# Minibinder design against the DsbD N-terminal domain

The target is a thiol:disulfide interchange protein DsbD N-terminal domain-containing protein from Bacteroidota.

Target sequence: MHRSILSMLFTVAVASLYGGSPIHWSFATKEGVNGQNYLALRAVCDEGWHFYALTLPREDGPLPTMITVAPSPQFTSGTIIEPHAIEVEDPNFQMLVRYHGHDAEFLVPIERLGKDAFNVTGNVMYMCCNDKTCLPPVTVEFSVPFPAVK

Starting binder sequence: GSFRVRVRGDRVTVRVYEDGDLVVEVTVPSDVRREFVWVERGDYNYMIVLKQDDDDPDRFRVRVRRLPVPQ

Predicted starting complex, target first:
Amino acid sequence: MHRSILSMLFTVAVASLYGGSPIHWSFATKEGVNGQNYLALRAVCDEGWHFYALTLPREDGPLPTMITVAPSPQFTSGTIIEPHAIEVEDPNFQMLVRYHGHDAEFLVPIERLGKDAFNVTGNVMYMCCNDKTCLPPVTVEFSVPFPAVK
Amino acid sequence: GSFRVRVRGDRVTVRVYEDGDLVVEVTVPSDVRREFVWVERGDYNYMIVLKQDDDDPDRFRVRVRRLPVPQ
């Protein structure tokens, strides 16, 4: 029995209902030590707003963030490196949760399989809350170019 | 308000009431392990989370939250 389950099916009513999200995403390439390549997904949160971690202590609460990288014959992707999440009692859900506020950067290891340029495409699906309310889940698509190598 | 949950056959239905009036009704397949439903009604968003019990597939934990729409 897998925990990554059919339960991720849901209805999103309006993604742009509020004119913009309090969570501001940006996407880039990043090179680490020894020349490792990463897809970097950075979230900057408006004051008082947070979004949820990749895993949560309970399954009957907020929607965890889901980062999806589309498969490609031009690269492989590794396990997402998540920054440290805050574990706290959430007044919106009256349960223990894990979330990110302020600034959070996720790294996905990317291993190219050839020398040609390619794009890493995918999406981030998340929900966010402040002390008083939550907003509908939002999906943000990305396409990040990785240049050719010699 | 209040809500009612009915499990019948291959369906789970959640009905949410305000002052005796039905304001939200959602139906999902009963073989779903987790479902997250978001419904806008007037000044509120209704968030409905259904989680199938780990040990009994005919039991569901349901959480309903009425959330104010932010200004």
């Amino acid at each position: 029995m897998h925990r990554s389950i059919l339960s991720m099916l849901f209805t999103v009513a309006v993604a742009s209902l509020y004119g913009g999200s309090p969570i501001h995403w940006s996407f880039a390439t990043k090179e680490g030590v020894n020349g490792q390549n990463y897809l970097a997904l950075r979230a900057v949160c408006d004051e008082g707003w947070h979004f949820y971690a990749l895993t949560l202590p309970r399954e009957d609460g907020p929607l965890p963030t889901m980062i999806t990288v589309a498969p490609s014959p031009q690269f492989t992707s590794g396990t997402i490196i998540e920054p440290h999440a805050i574990e706290v009692e959430d007044p919106n859900f009256q349960m223990l949760v894990r979330y990110h506020g302020h600034d959070a950067e996720f790294l996905v290891p990317i291993e190219r399989l050839g020398k040609d340029a390619f794009n890493v495409t995918g999406n981030v699906m998340y929900m966010c809350c402040n002390d008083k309310t939550c907003l509908p889940p939002v999906t943000v698509e990305f396409s990040v170019p990785f240049p050719a190598v010699k | 308000g209040s809500f009612r949950v009915r499990v019948r056959g291959d369906r789970v239905t959640v009905r949410v009431y305000e002052d005796g009036d039905l304001v939200v009704e959602v139906t999902v397949p009963s073989d779903v392990r987790r479902e997250f439903v978001w419904v806008e009604r007037g000044d509120y968003n209704y968030m409905i989370v259904l989680k199938q019990d780990d040990d009994d597939p005919d039991r569901f934990r349901v959480r309903v939250r009425r959330l104010p729409v932010p200004q």

All structures and binding outcomes here are computed, and none has been measured in an experiment.

## Round 1: N45→S, R61→I, R63→D

With N45→S, R61→I and R63→D, the binder scores far below the starting design and has no reliable pose. Binder R63 originally forms a salt bridge with target D60 and hydrogen-bonds to the backbone of target D60 and F93. Aspartate would bring like charges together, a plausible cause, though the edits are not separated.

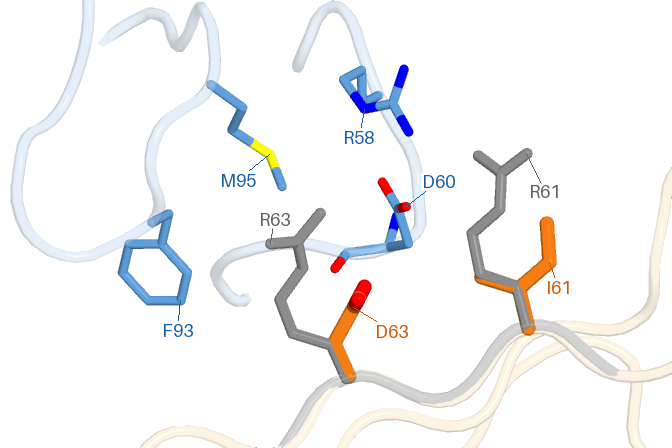
R63→D and R61→I, laid onto the earlier pose near target R58, D60, F93 and M95, with old side chains gray, new ones orange and target residues blue. Dashes in these pictures mark polar contacts in a single prediction; some don't hold up in repeat predictions, and the text doesn't count them.

## Round 2: M47→W

M47→W gives a better predicted binder and becomes the working design. Methionine on strand 5 touches only target F93. Tryptophan also reaches target L63, M127 and P137 and hydrogen-bonds to the G61 backbone. Filling this hydrophobic patch apparently outweighs the contacts that binder F36 and R63 give up.

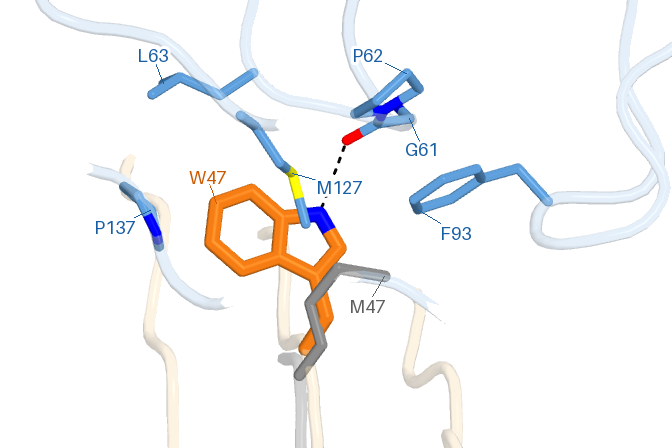
M47→W beside target G61, P62, L63, F93, M127 and P137.

## Round 3: T27→V, R34→F, K51→Y

The combination of T27→V, R34→F and K51→Y is predicted to bind far worse, with no dependable placement. Binder R34 and K51 both lie against target E59, the lysine forming a salt bridge. Aromatic replacements remove positive charge beside this acidic loop, which may explain the loss.

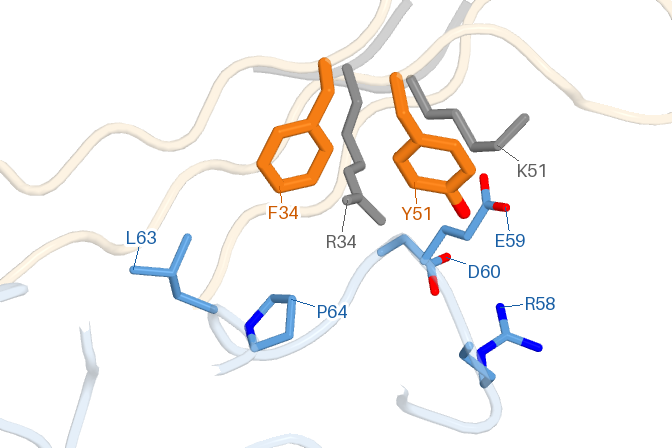
R34→F and K51→Y, laid onto the earlier pose near target R58, E59, D60, L63 and P64.

## Round 4: F36→W, W47→A, P68→R

F36→W, W47→A and P68→R together score far below the working design, and the pose becomes uncertain. Alanine cannot cover the hydrophobic patch as binder W47 does. That is a likely cause, but the residues touching target L63 and T133 change too.

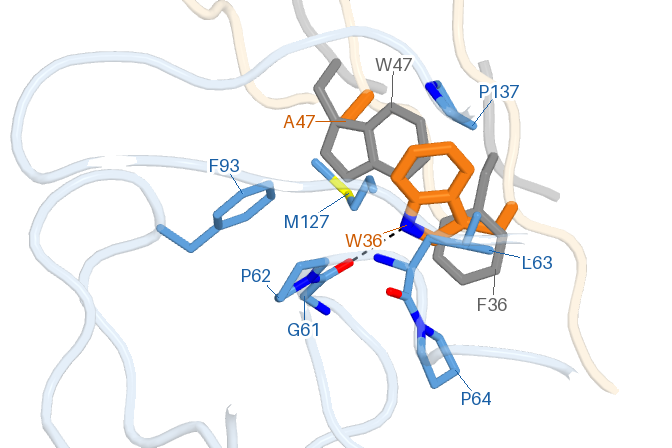
F36→W and W47→A near target G61, P62, L63, P64, F93, M127 and P137.

## Round 5: R34→N, L67→N

The variant with R34→N and L67→N is expected to be a much weaker binder and does not dock convincingly. Asparagine replaces both the positive side chain beside target E59 and the hydrophobic one against target C134. Either loss could matter.

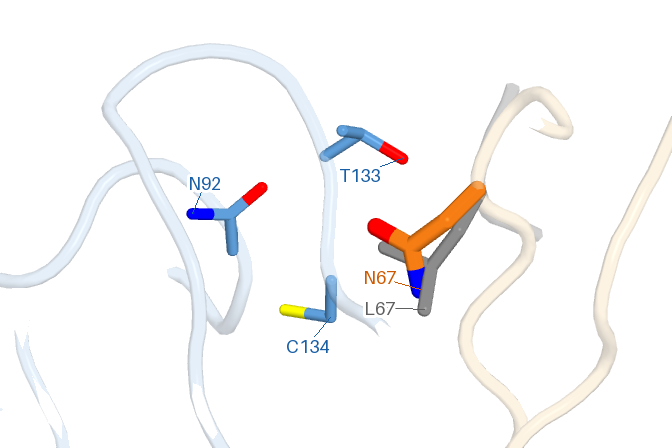
L67→N near target N92, T133 and C134.

## Round 6: P68→F

P68→F alone makes a poorer predicted binder. The backbone hydrogen bond from this strand 6 position to target T133 survives, but phenylalanine does not rest against T133 as proline does. Its extra bulk finds no new partner.

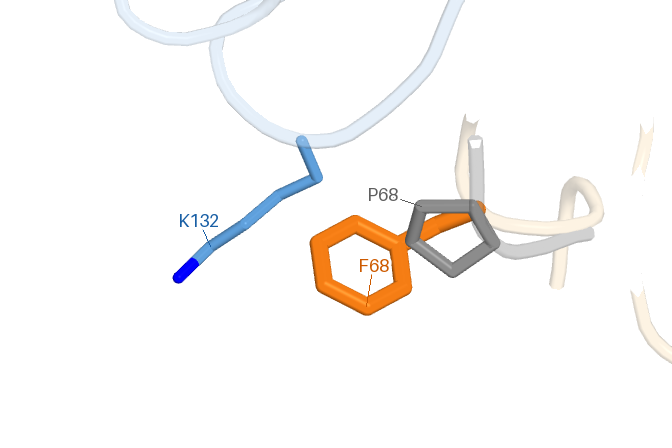
P68→F near target K132, with the old binder laid onto the new pose.

## Round 7: F36→Y, P68→Y

Pairing F36→Y with P68→Y is predicted to bind worse. Binder Y36 extends from target L63 to P64, and binder R34 gains a salt bridge with target E59. However, binder Y68 keeps only the backbone bond to target T133, and L67 leaves target C134, losses that may outweigh the gains.

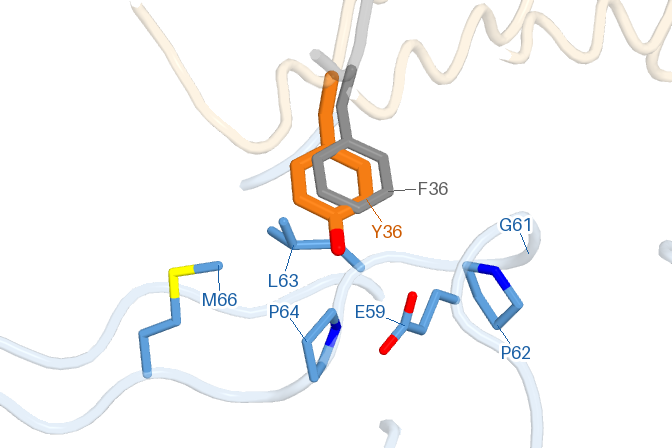
F36→Y near target E59, G61, P62, L63, P64 and M66.

## Round 8: F36→H, E40→D, V49→I

F36→H, E40→D and V49→I yield a far poorer predicted binder with no trustworthy pose. Histidine is a more polar partner for target L63, and isoleucine may crowd target D60, where valine fits. Binder E40 only grazes target P136 beforehand.

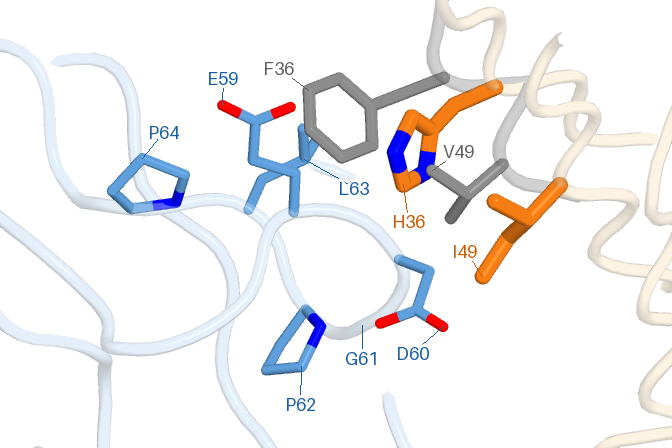
F36→H and V49→I near target E59, D60, G61, P62, L63 and P64.

## Round 9: E40→D, P68→S

With E40→D and P68→S, the variant scores about level with the working design, which is retained. Binder D40 has no stable contact, and S68 keeps the backbone bond to target T133 without proline's packing. New contacts from binder F36 to target P64 and from binder R65 to the target D60 backbone may compensate.

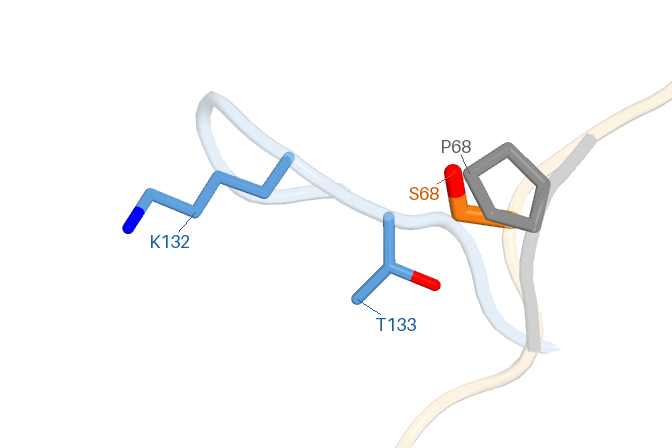
P68→S near target K132 and T133, with the old binder laid onto the new pose.

## Round 10: V49→L, R63→Y

Predicted binding is far worse with V49→L and R63→Y, and no clear pose emerges. Both positions face target D60. Tyrosine cannot replace arginine's salt bridge, and leucine may be too large beside it.

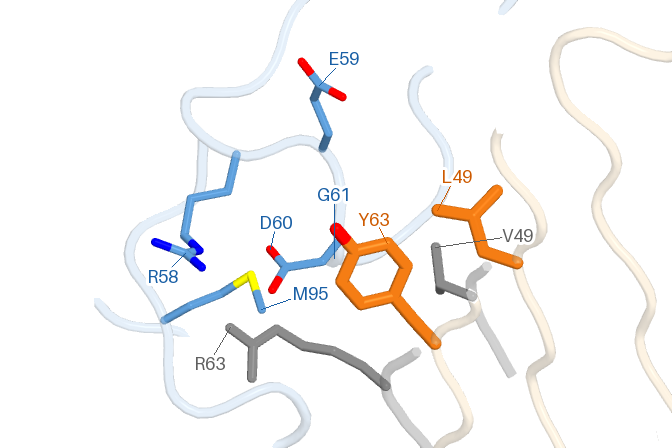
R63→Y and V49→L near target R58, E59, D60, G61 and M95.

## Round 11: P68→T

P68→T scores below the working design. Threonine keeps the backbone bond to target T133 and loses the packing, while binder R65 gains a hydrogen bond to the target D60 backbone. Serine behaves similarly in round 9, so these contacts do not explain the different outcome.

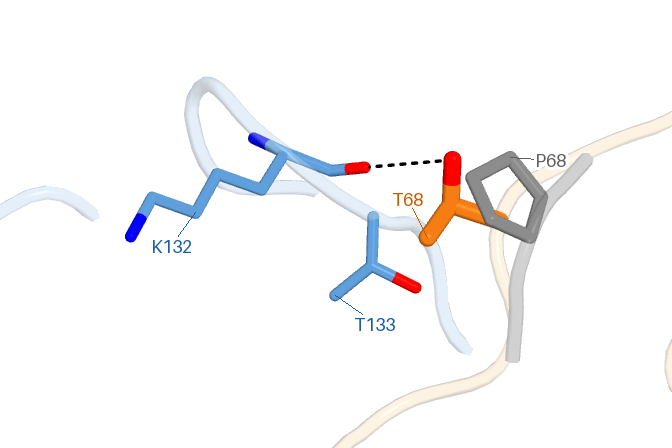
P68→T near target K132 and T133, with the old binder laid onto the new pose.

## Round 12: W47→Q

On its own, W47→Q is expected to make a much weaker binder, and the pose is no longer well defined. Glutamine can donate a hydrogen bond but lacks a broad nonpolar face for target L63, F93, M127 and P137. This suggests that hydrophobic coverage here anchors the interface.

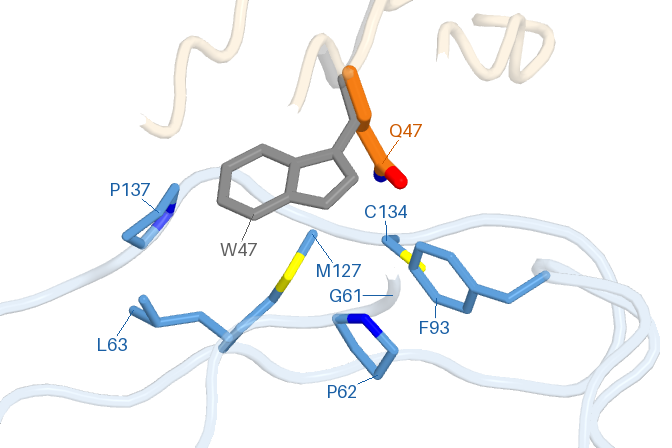
W47→Q, laid onto the earlier pose near target G61, P62, L63, F93, M127, C134 and P137.

## Round 13: R34→Y, P68→Y

R34→Y with P68→Y scores far below the working design and lacks a credible pose. The binder still docks with Y68 in round 7, so suspicion falls on removing the arginine beside target E59, although that edit is never tested alone.

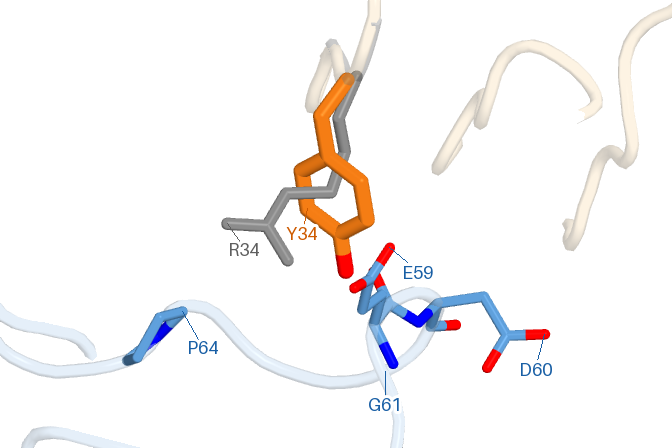
R34→Y, laid onto the earlier pose near target E59, D60, G61 and P64.

## Round 14: W47→F, R63→N, P70→S

W47→F, R63→N and P70→S produce a poorer predicted binder. Phenylalanine still covers target L63, F93 and M127 but misses P137 and the G61 hydrogen bond. Asparagine bonds to the target D60 backbone, giving up the salt bridge and the M95 contact. Serine only brushes target T133 and L135. Each could contribute.

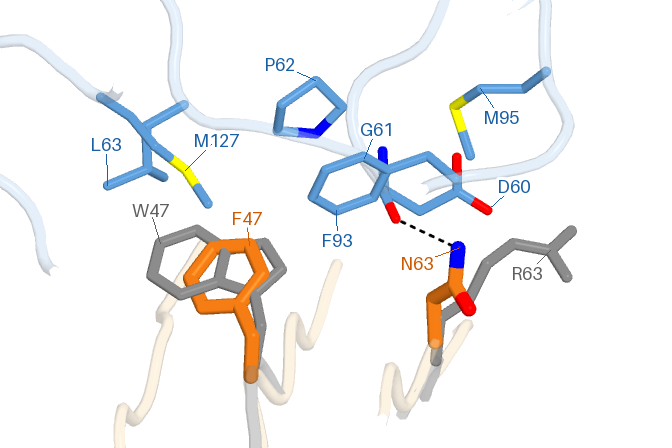
W47→F and R63→N near target D60, G61, P62, L63, F93, M95 and M127.

## Round 15: K51→Y, P68→R

The binder carrying K51→Y and P68→R is predicted to bind worse. Tyrosine lies against target E59 and D60 without a salt bridge, and binder R34 loses touch with E59. Binder R68 retains only the backbone bond to target T133. Reduced contact at both sites may be responsible.

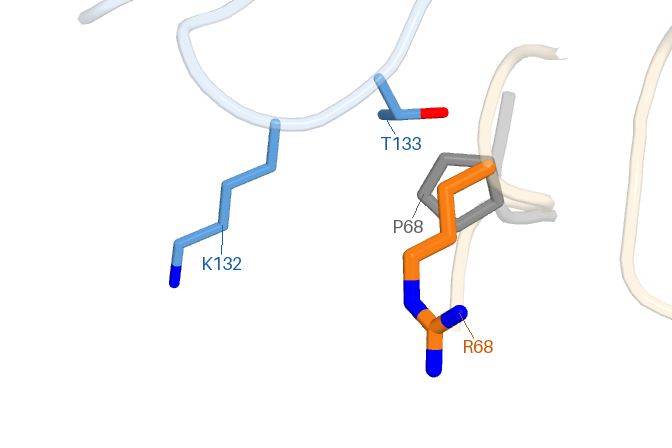
P68→R near target K132 and T133.

## Round 16: G1→M, R65→V

G1→M with R65→V is expected to be a much stronger binder and becomes the working design. Valine drops arginine's hydrogen bond to the backbone of target F93 but still touches that residue, and binder R63 regains its bond to the target D60 backbone. A compact nonpolar side chain plausibly suits F93. Binder position 1 makes no lasting contact, so valine is the likelier cause, though it is not isolated.

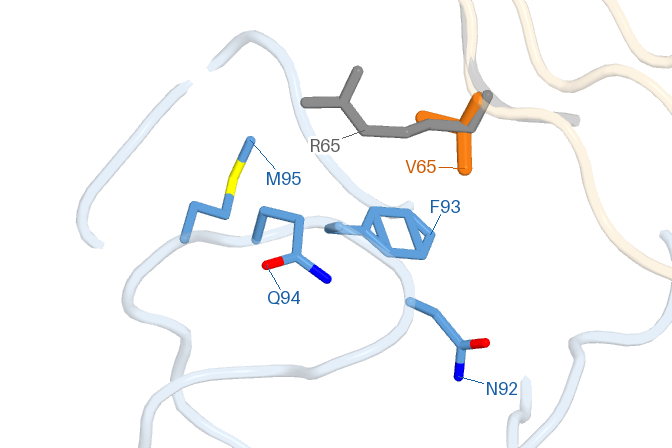
R65→V near target N92, F93, Q94 and M95.

## Round 17: R61→E, P68→T

R61→E and P68→T score below the new working design. Glutamate removes a like-charge pairing with target R58 but finds no partner, and threonine adds a hydrogen bond to the target K132 backbone. These seemingly helpful changes do not explain the drop, though P68→T is also unfavorable alone in round 11.

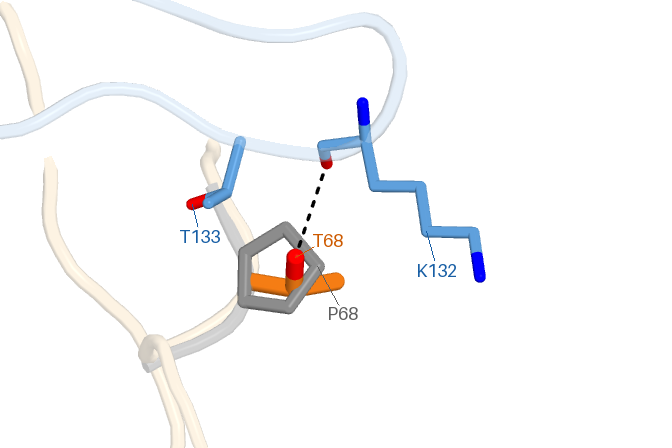
P68→T beside target K132 and T133.

## Round 18: W47→F, V49→A, R63→F

Combining W47→F, V49→A and R63→F gives a far poorer predicted binder. Binder F47 keeps target F93 and M127 but loses G61, L63 and P137, while binder A49 withdraws from target D60. Binder F63 contacts target D60, F93 and M95 without arginine's polar bonds. The grip on the acidic loop and the hydrophobic patch appears to loosen together.

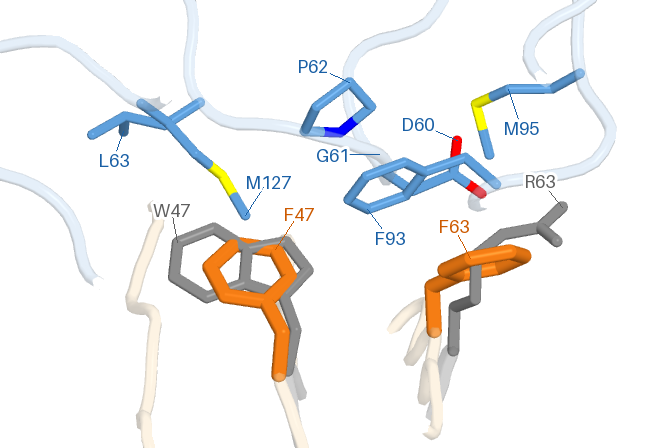
W47→F and R63→F near target D60, G61, P62, L63, F93, M95 and M127.

## Round 19: F3→H, L50→I, K51→R

With F3→H, L50→I and K51→R, the binder is predicted to bind better, and all three edits are kept. Binder positions 3 and 50 stay off the interface, and R51 only skims target E59 and D60, losing lysine's salt bridge. The pose shifts, and binder R33 now pairs with target E59. The edited residues' own contacts do not explain the gain.

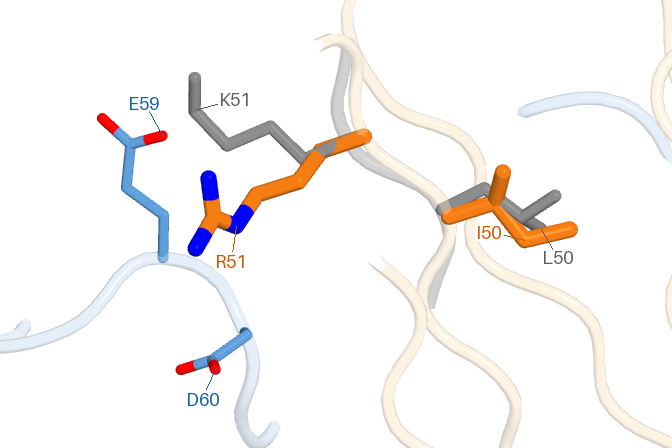
K51→R and L50→I near target E59 and D60, with the old binder laid onto the new pose.

## Final design

The best design overall is that of round 19, carrying G1→M, F3→H, M47→W, L50→I, K51→R and R65→V. It scores far above the start, and its interface is predicted with confidence.

Final sequence: MSHRVRVRGDRVTVRVYEDGDLVVEVTVPSDVRREFVWVERGDYNYWIVIRQDDDDPDRFRVRVVRLPVPQ

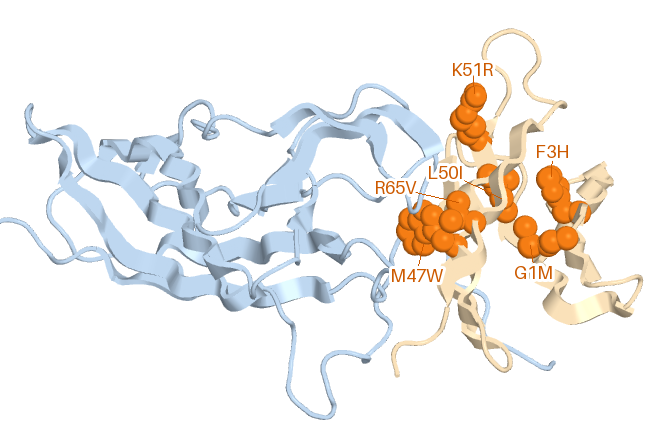
The whole final complex, with the target pale blue, the binder pale orange and side chains that differ from the start as orange spheres.

## What this target wants from a binder

The predictions favor a large aromatic anchor on the patch formed by target L63, F93, M127 and P137. Tryptophan at binder position 47 covers it and also hydrogen-bonds to the target G61 backbone. Nonpolar binder residues surround it: F36 on target L63, W38 on target M127 and L135 to P137, V65 on target F93, and L67 on target N92 and C134.

At the acidic loop, they favor positive side chains, with binder R33 and R34 at target E59 and binder R63 at target D60, next to a compact V49. Most of this evidence comes from combined edits, and a salt bridge from binder position 51 appears dispensable.

Binder position 68 holds target T133 through its backbone, and no variant replacing its proline scores higher. The predictions argue against smaller or polar residues at binder position 47, removing the positive charge at 34 or 63, and adding bulk at 68.